Student: The target is a TIGR02453 family protein from Cytophagales.

Target sequence: MNLSNSLQFLHALAANNSKEWMDANRSWYQECRQEFIAFVGELIQQMQAFDPGLAGIQAKDTIFRINRDIRFSNDKRPYKTNFGAAISEGGKHSANPSYYLHVQPGENFIGGGIYMPQAEVLKKIRQEVDYNPEELKKIVSEPNFRKVYGEIRGEKLKTAPKGYPKDHPNIEFLKLKSYVVLHELSDAEVTSDRLIEDAVSYFKAMKPFNDYLTVAVS

Starting minibinder: MVRMSDATVRAALAGWYFNRLDDLDGEEDIEEVRSMIKQFLRFLPDIDPKIRKDYERMLRALDEEED

The two are predicted to dock like this:
Amino acid sequence: MNLSNSLQFLHALAANNSKEWMDANRSWYQECRQEFIAFVGELIQQMQAFDPGLAGIQAKDTIFRINRDIRFSNDKRPYKTNFGAAISEGGKHSANPSYYLHVQPGENFIGGGIYMPQAEVLKKIRQEVDYNPEELKKIVSEPNFRKVYGEIRGEKLKTAPKGYPKDHPNIEFLKLKSYVVLHELSDAEVTSDRLIEDAVSYFKAMKPFNDYLTVAVS
Amino acid sequence: MVRMSDATVRAALAGWYFNRLDDLDGEEDIEEVRSMIKQFLRFLPDIDPKIRKDYERMLRALDEEED
Repeated sequence: MNLSNSLQFLHALAANNSKEWMDANRSWYQECRQEFIAFVGELIQQMQAFDPGLAGIQAKDTIFRINRDIRFSNDKRPYKTNFGAAISEGGKHSANPSYYLHVQPGENFIGGGIYMPQAEVLKKIRQEVDYNPEELKKIVSEPNFRKVYGEIRGEKLKTAPKGYPKDHPNIEFLKLKSYVVLHELSDAEVTSDRLIEDAVSYFKAMKPFNDYLTVAVS
Repeated sequence: MVRMSDATVRAALAGWYFNRLDDLDGEEDIEEVRSMIKQFLRFLPDIDPKIRKDYERMLRALDEEED
């Protein structure tokens, strides 16, 4: 099971991004969409081995729509050129930590954590980082986490967040605007029959990080 | 495996954000759309200038609609 057909479709869509082309290729889109739903369904099923909280999440509810919201945009192209899925307790728009899969030719990746939290949520995360930094340090120092993700990536404030001194010993964690991890996937990886196995392994590696964030925002 | 460049990280985060934004119900979510665009522009200031300009225009159009 891989997403080779989806990458071919998305490549063609990117070159022919119009309603007329999509209407002429609708069956190809629907085939790719059903394959993506089935793929994410298999991910969720295998991921329950390390995250039983995912039980009952339906793959079709994790998938982002292909249509763009072009109401006020100068770019009137009607379709996204990616398939994306966010697996999270509370749904794909949840403020909970998530597991994210993104398929786009030359721009595929796996993501996780809490992306662009609202101010109230970000404050809770910073309080947890200030209170329990050693657990976070342990999580990000774990060899498999470092191998897959390297570090937490989330853009940083230029200065210390309000309420924290600039010489705070954990200031670099506190300056993050988001608490996310990312792993690139090549097109070759996406077209490989190892994709499910590899994706499950990558998502497993971020589970302790997602757990830390769940505690922080609880 | 290898550390993603800062530019690659910004592109990935923008793509993830656009999926969330484009999935909202438009008219009932105008305030949420405006809030998400403001958050995007604040949190990803070094994104591709063409993308940034399009979202800045979208924000202005949403503000004008409220008048």

Tutor: Every structure and outcome here comes from a prediction of the interface, with no affinity measured.

Student: What does the binder edit Y17->F do in the first round?

Tutor: It is expected to help, and this design becomes the template, the running best on which edits are made. Either ring on helix 1 rests against target Y115 and M116, so losing the hydroxyl may suit this largely nonpolar patch. Binder R20 and F43 also gain contact with target Y115.

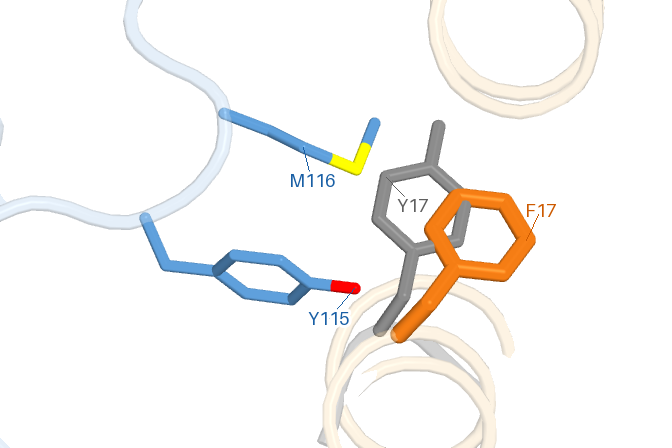
Y17->F beside target Y115 and M116, with the old side chain gray, the new one orange and target residues blue. In every panel, a dashed line is a polar contact in that particular model; the description keeps to bonds found in a majority of the models.

Student: What about M4->I, in the loop before helix 1?

Tutor: That edit is expected to hurt, so M4 stays. Isoleucine keeps the backbone hydrogen bond to target R153 and the packing against L182, H183 and E184, leaving no obvious local cause. Farther away, binder W16 loses contact with target F109, and binder R20 with target Y115.

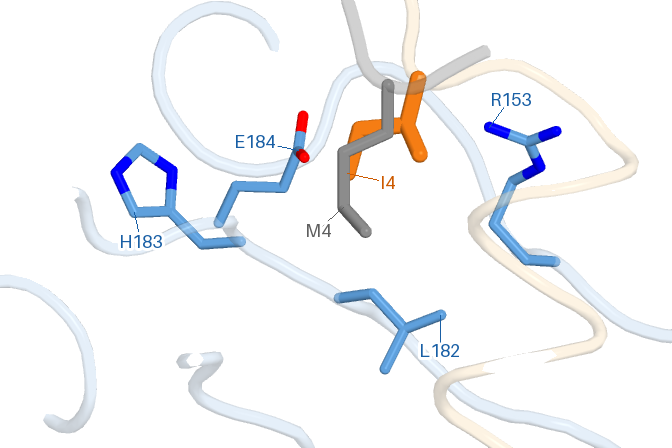
M4->I with target R153, L182, H183 and E184.

Student: How does A12->L + N19->Y fare?

Tutor: The pair is expected to hurt badly and is dropped. In the template's helix 1, A12 touches target F109, while N19 hydrogen bonds to target K80, N82 and Y100. The edited binder cannot be placed reliably on the target. Larger side chains may crowd these sites, but neither edit can be singled out.

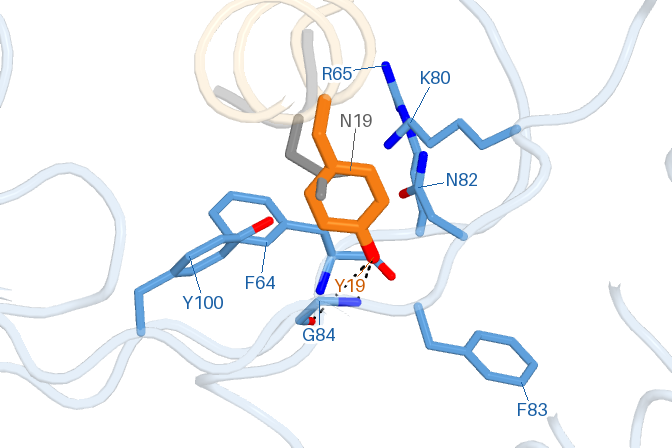
N19->Y among target F64, K80, N82 and Y100.

Student: And L13->R + E65->D?

Tutor: These are expected to hurt a great deal, so the template stands. On helix 1, arginine forms a salt bridge with target E155 but gives up leucine's packing against target L182. On helix 3, the shorter aspartate loses target F72. The new charge pair may not repay the lost packing, though the two edits' effects are entangled.

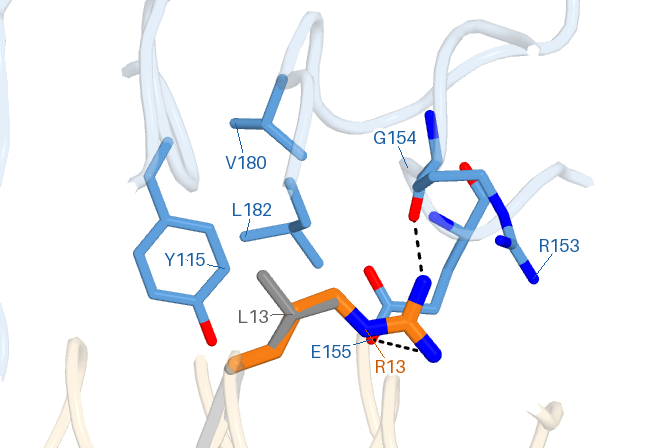
L13->R near target Y115, R153, E155 and L182.

Student: What comes of W16->L + E27->Y?

Tutor: This round is expected to hurt severely, and neither edit is kept. Binder W16 spreads from helix 1 across target Y100, F109, G111, G112 and Y115, whereas leucine misses both glycines. Having no side chain, glycine leaves backbone exposed, which a broad ring probably covers better. Binder loop position 27 also switches from target R71 to H93 and may share the blame.

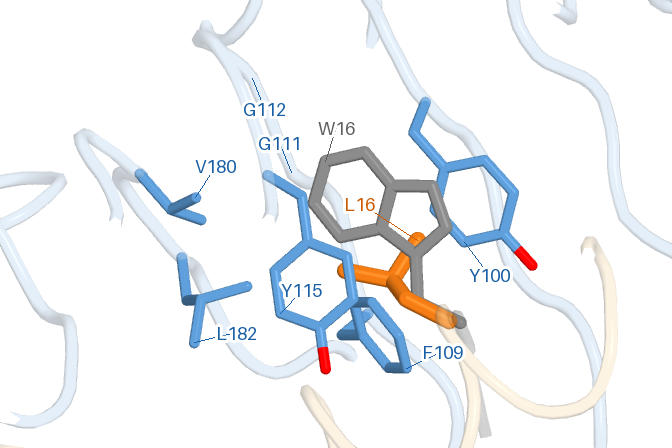
W16->L against target Y100, F109, G111, G112 and Y115.

Student: Where does F43->T + M58->R lead?

Tutor: Together they are expected to help, and both enter the template. On helix 2, threonine gives up the ring's packing against target Y115, E155 and S178, keeps M116 and K177, and adds a backbone hydrogen bond to K177. On helix 3, arginine lies against target F72 and S73 as methionine does, despite the like charge of target R68 nearby. The new hydrogen bond may contribute, but neither edit is tested alone.

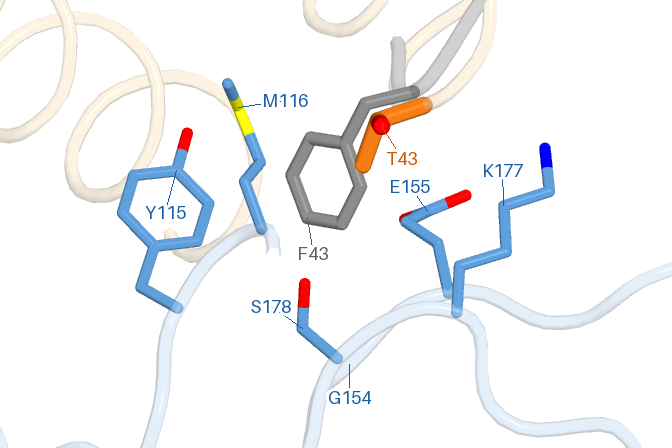
F43->T with target Y115, M116, E155, K177 and S178.

Student: What happens with M1->L + F17->L?

Tutor: They are expected to hurt considerably and are discarded. At the binder's N terminus, leucine only grazes target R146, where methionine packs. Binder L17 still meets target Y115 and M116, so the contacts hardly explain so large a setback. A flat ring at 17 may fit that surface more closely.

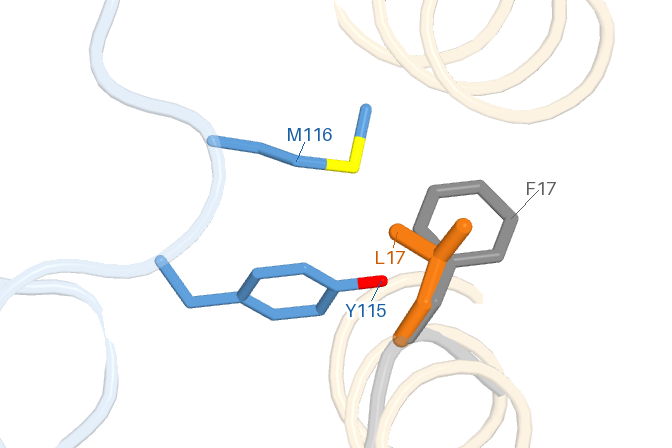
F17->L next to target Y115 and M116.

Student: How about A14->N + P45->I?

Tutor: That combination is expected to hurt, leaving the template unchanged. Position 14 on helix 1 only brushes target Y115 either way. Binder loop position 45 trades a faint contact with target K177 for faint ones with E155, K156 and K158. Such marginal contacts explain little. Perhaps the binder's fold benefits from helix-favoring alanine or rigid proline.

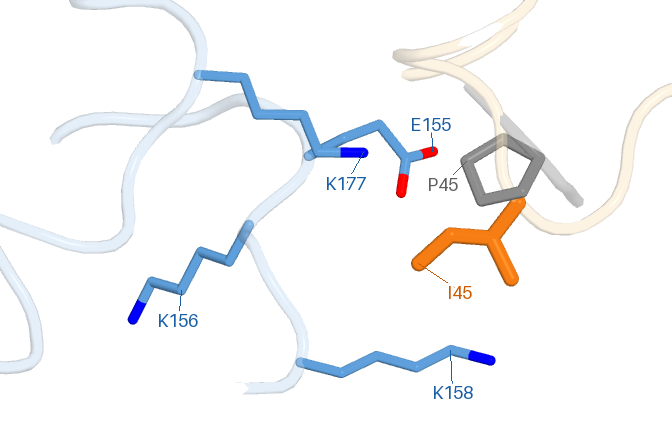
P45->I near target E155, K156, K158 and K177.

Student: What is the prediction for G26->E + L62->Y?

Tutor: It is expected to make little difference, and the edits are not adopted. The loop glutamate forms a salt bridge with target R71 but sits near negatively charged target D69. On helix 3, tyrosine loses leucine's packing against target F72 and only skims R71. Gains and costs may cancel.

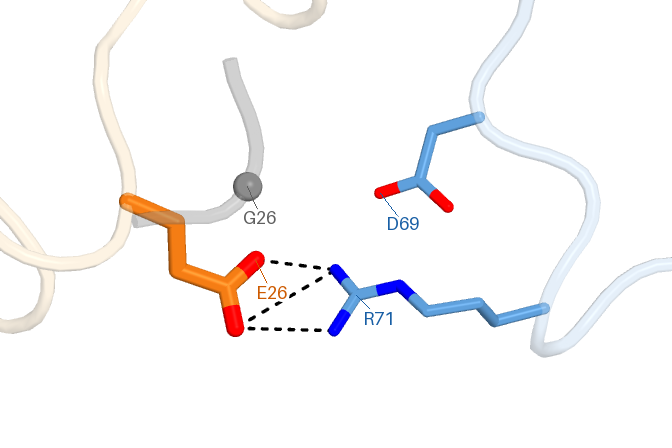
G26->E with target D69 and R71.

Student: And the round with L13->V + N19->E?

Tutor: It is expected to hurt greatly, so L13 and N19 remain. Valine still touches target Y115 but loses the backbone hydrogen bond to it, along with the packing against target L182. Glutamate looks well connected, with a salt bridge to target K80 and hydrogen bonds to N82, Y100 and the G84 backbone. Partly burying a charge could cost more than those bonds return, or the shorter valine could be responsible.

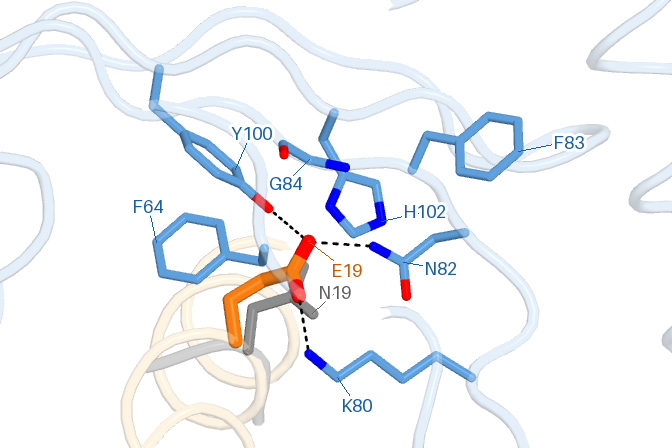
N19->E among target F64, K80, N82, G84 and Y100.

Student: What does F18->D + E65->V bring?

Tutor: This pair is expected to help, and the template takes both edits. On helix 1, F18 lies against target R68 and K80, while aspartate scarcely reaches K80, though its negative charge may suit that positive neighborhood. Valine keeps the contact with target F72 and offers the ring a nonpolar partner. Binder R10 also gains a salt bridge with target E155. The credit cannot be divided between the edits.

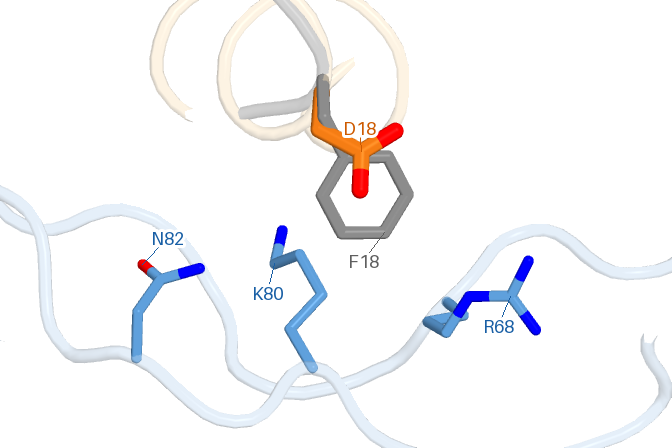
F18->D beside target R68, K80 and N82.

Student: How does W16->M + Q39->V turn out?

Tutor: The two are expected to hurt and are set aside. Methionine retains target Y100, F109 and Y115, adding a backbone hydrogen bond to Y115, but loses G111 and G112. On helix 2, valine touches target M116 and Q118 but cannot replace glutamine's hydrogen bonds to the backbone of M116 and P117. Binder L13 also loses its hold on target Y115.

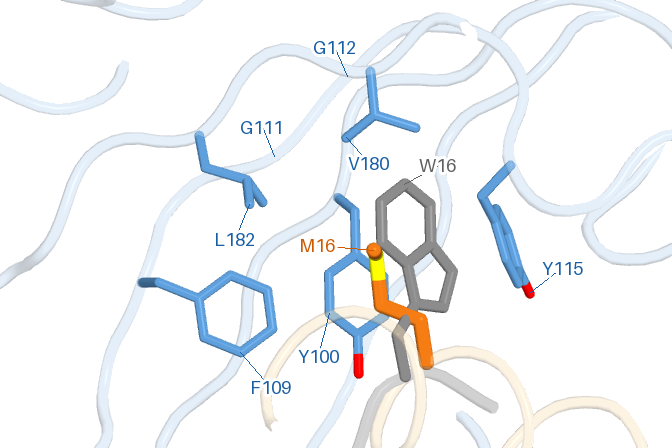
W16->M against target Y100, F109, G111, G112 and Y115.

Student: What about Q39->V alone?

Tutor: By itself it is also expected to hurt, so Q39 stays. Packing against target M116 survives, but the hydrogen bonds to the target backbone at M116 and P117 disappear. With no second edit involved, this suggests that glutamine's amide matters here.

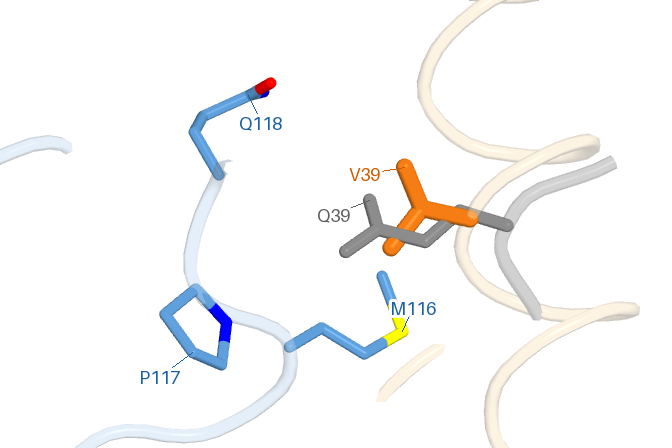
Q39->V beside target M116, P117 and Q118.

Student: What follows from R3->P + E28->D?

Tutor: No real change is expected, and the template is retained. Proline removes binder R3's salt bridge to target E151, but also its closeness to positively charged target R153, so attraction and repulsion may vanish together. Binder position 28, also in a loop, has no lasting target contact with either side chain.

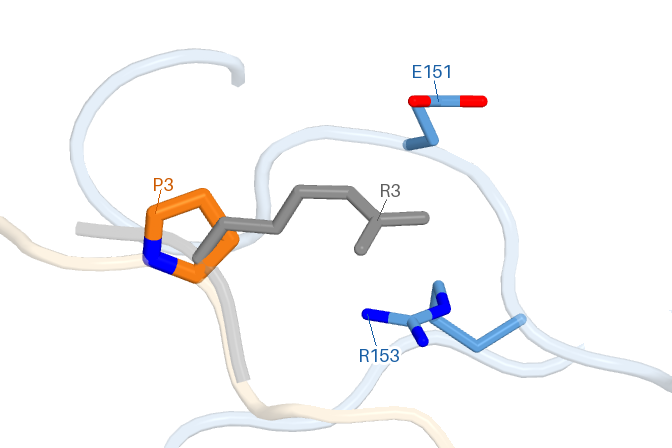
R3->P near target E151 and R153.

Student: And L62->W + V65->F, on helix 3?

Tutor: They are expected neither to help nor to hurt, and are left out. Both rings meet target F72, as the smaller residues do, and tryptophan also reaches target R71. Meanwhile binder D22 and D23 lose hydrogen bonds to the target backbone at D69 and R65 respectively, which may offset the added packing.

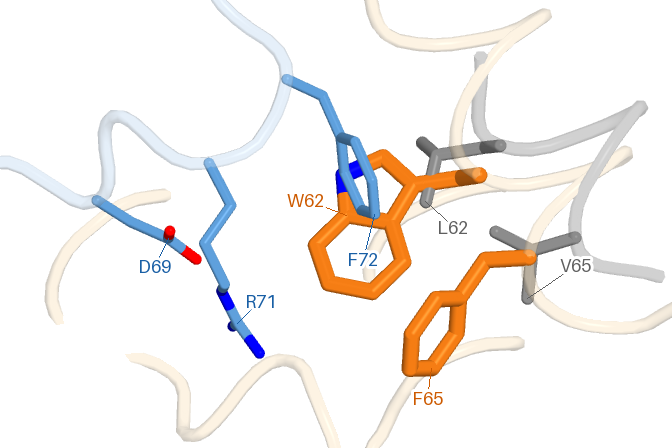
L62->W + V65->F with target D69, R71 and F72.

Student: What does L13->V + W16->M do?

Tutor: It is expected to hurt, and the template keeps L13 and W16. Valine again loses target L182 and the backbone hydrogen bond to Y115. Methionine holds target Y100 and F109 but loses G111, G112 and Y115. Both replacements are nonpolar, which suggests that size and shape matter here as well.

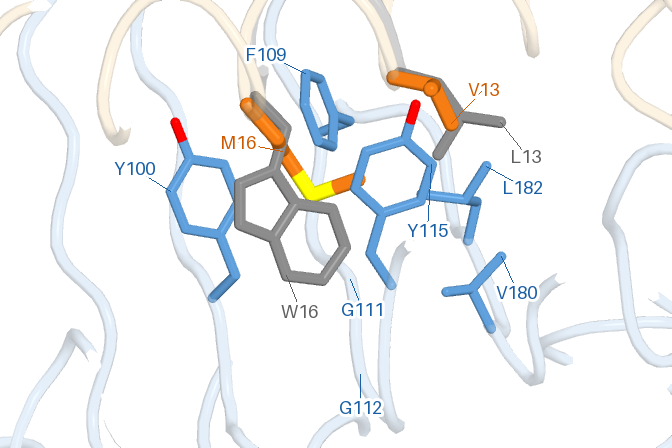
L13->V + W16->M among target Y100, F109, G111, G112, Y115 and L182.

Student: Which design comes out best overall?

Tutor: The template carrying Y17->F + F18->D + F43->T + M58->R + E65->V. These edits together are expected to help greatly relative to the start, and the interface is predicted with confidence.

Final sequence: MVRMSDATVRAALAGWFDNRLDDLDGEEDIEEVRSMIKQFLRTLPDIDPKIRKDYERRLRALDEVED

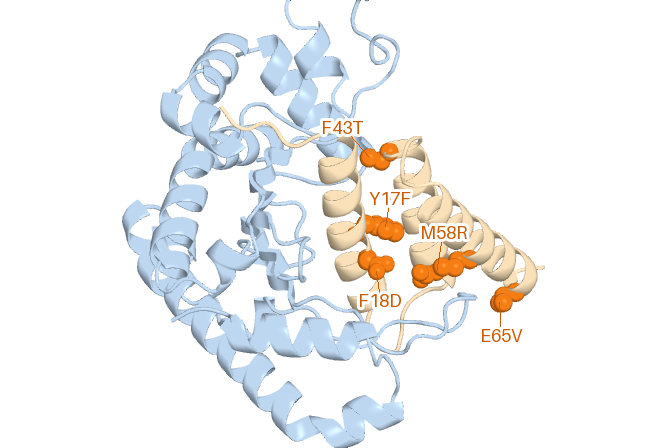
The whole final complex, with the target pale blue, the binder pale orange and side chains that differ from the start as orange spheres.

Student: So what does this target want from a binder?

Tutor: The predictions favor a closely fitted nonpolar face on helix 1: leucine at 13 for target Y115 and L182, tryptophan at 16 over target G111, G112 and the surrounding rings, and phenylalanine at 17 for target Y115 and M116. In the preceding loop, they prefer methionine to isoleucine at 4.

Beside that face, they favor neutral amides, with binder N19 bonding to target K80, N82 and Y100, and binder Q39 to the target backbone. Binder D6, R10, D22 and D23 add modelled salt bridges to target R153, E155, K80 and K92 respectively, though none is edited. Threonine at 43 with arginine at 58, and aspartate at 18 with valine at 65, are favored as pairs. Helix 3 covers target F72, where larger rings bring no predicted gain.

The predictions argue against shrinking 13 or 16, removing the ring at 17, placing charge at 13 or 19, adding bulk at 12 and 19, or losing the amide at 39. All but the last of these cautions rest on paired edits, so they are less certain for any single position.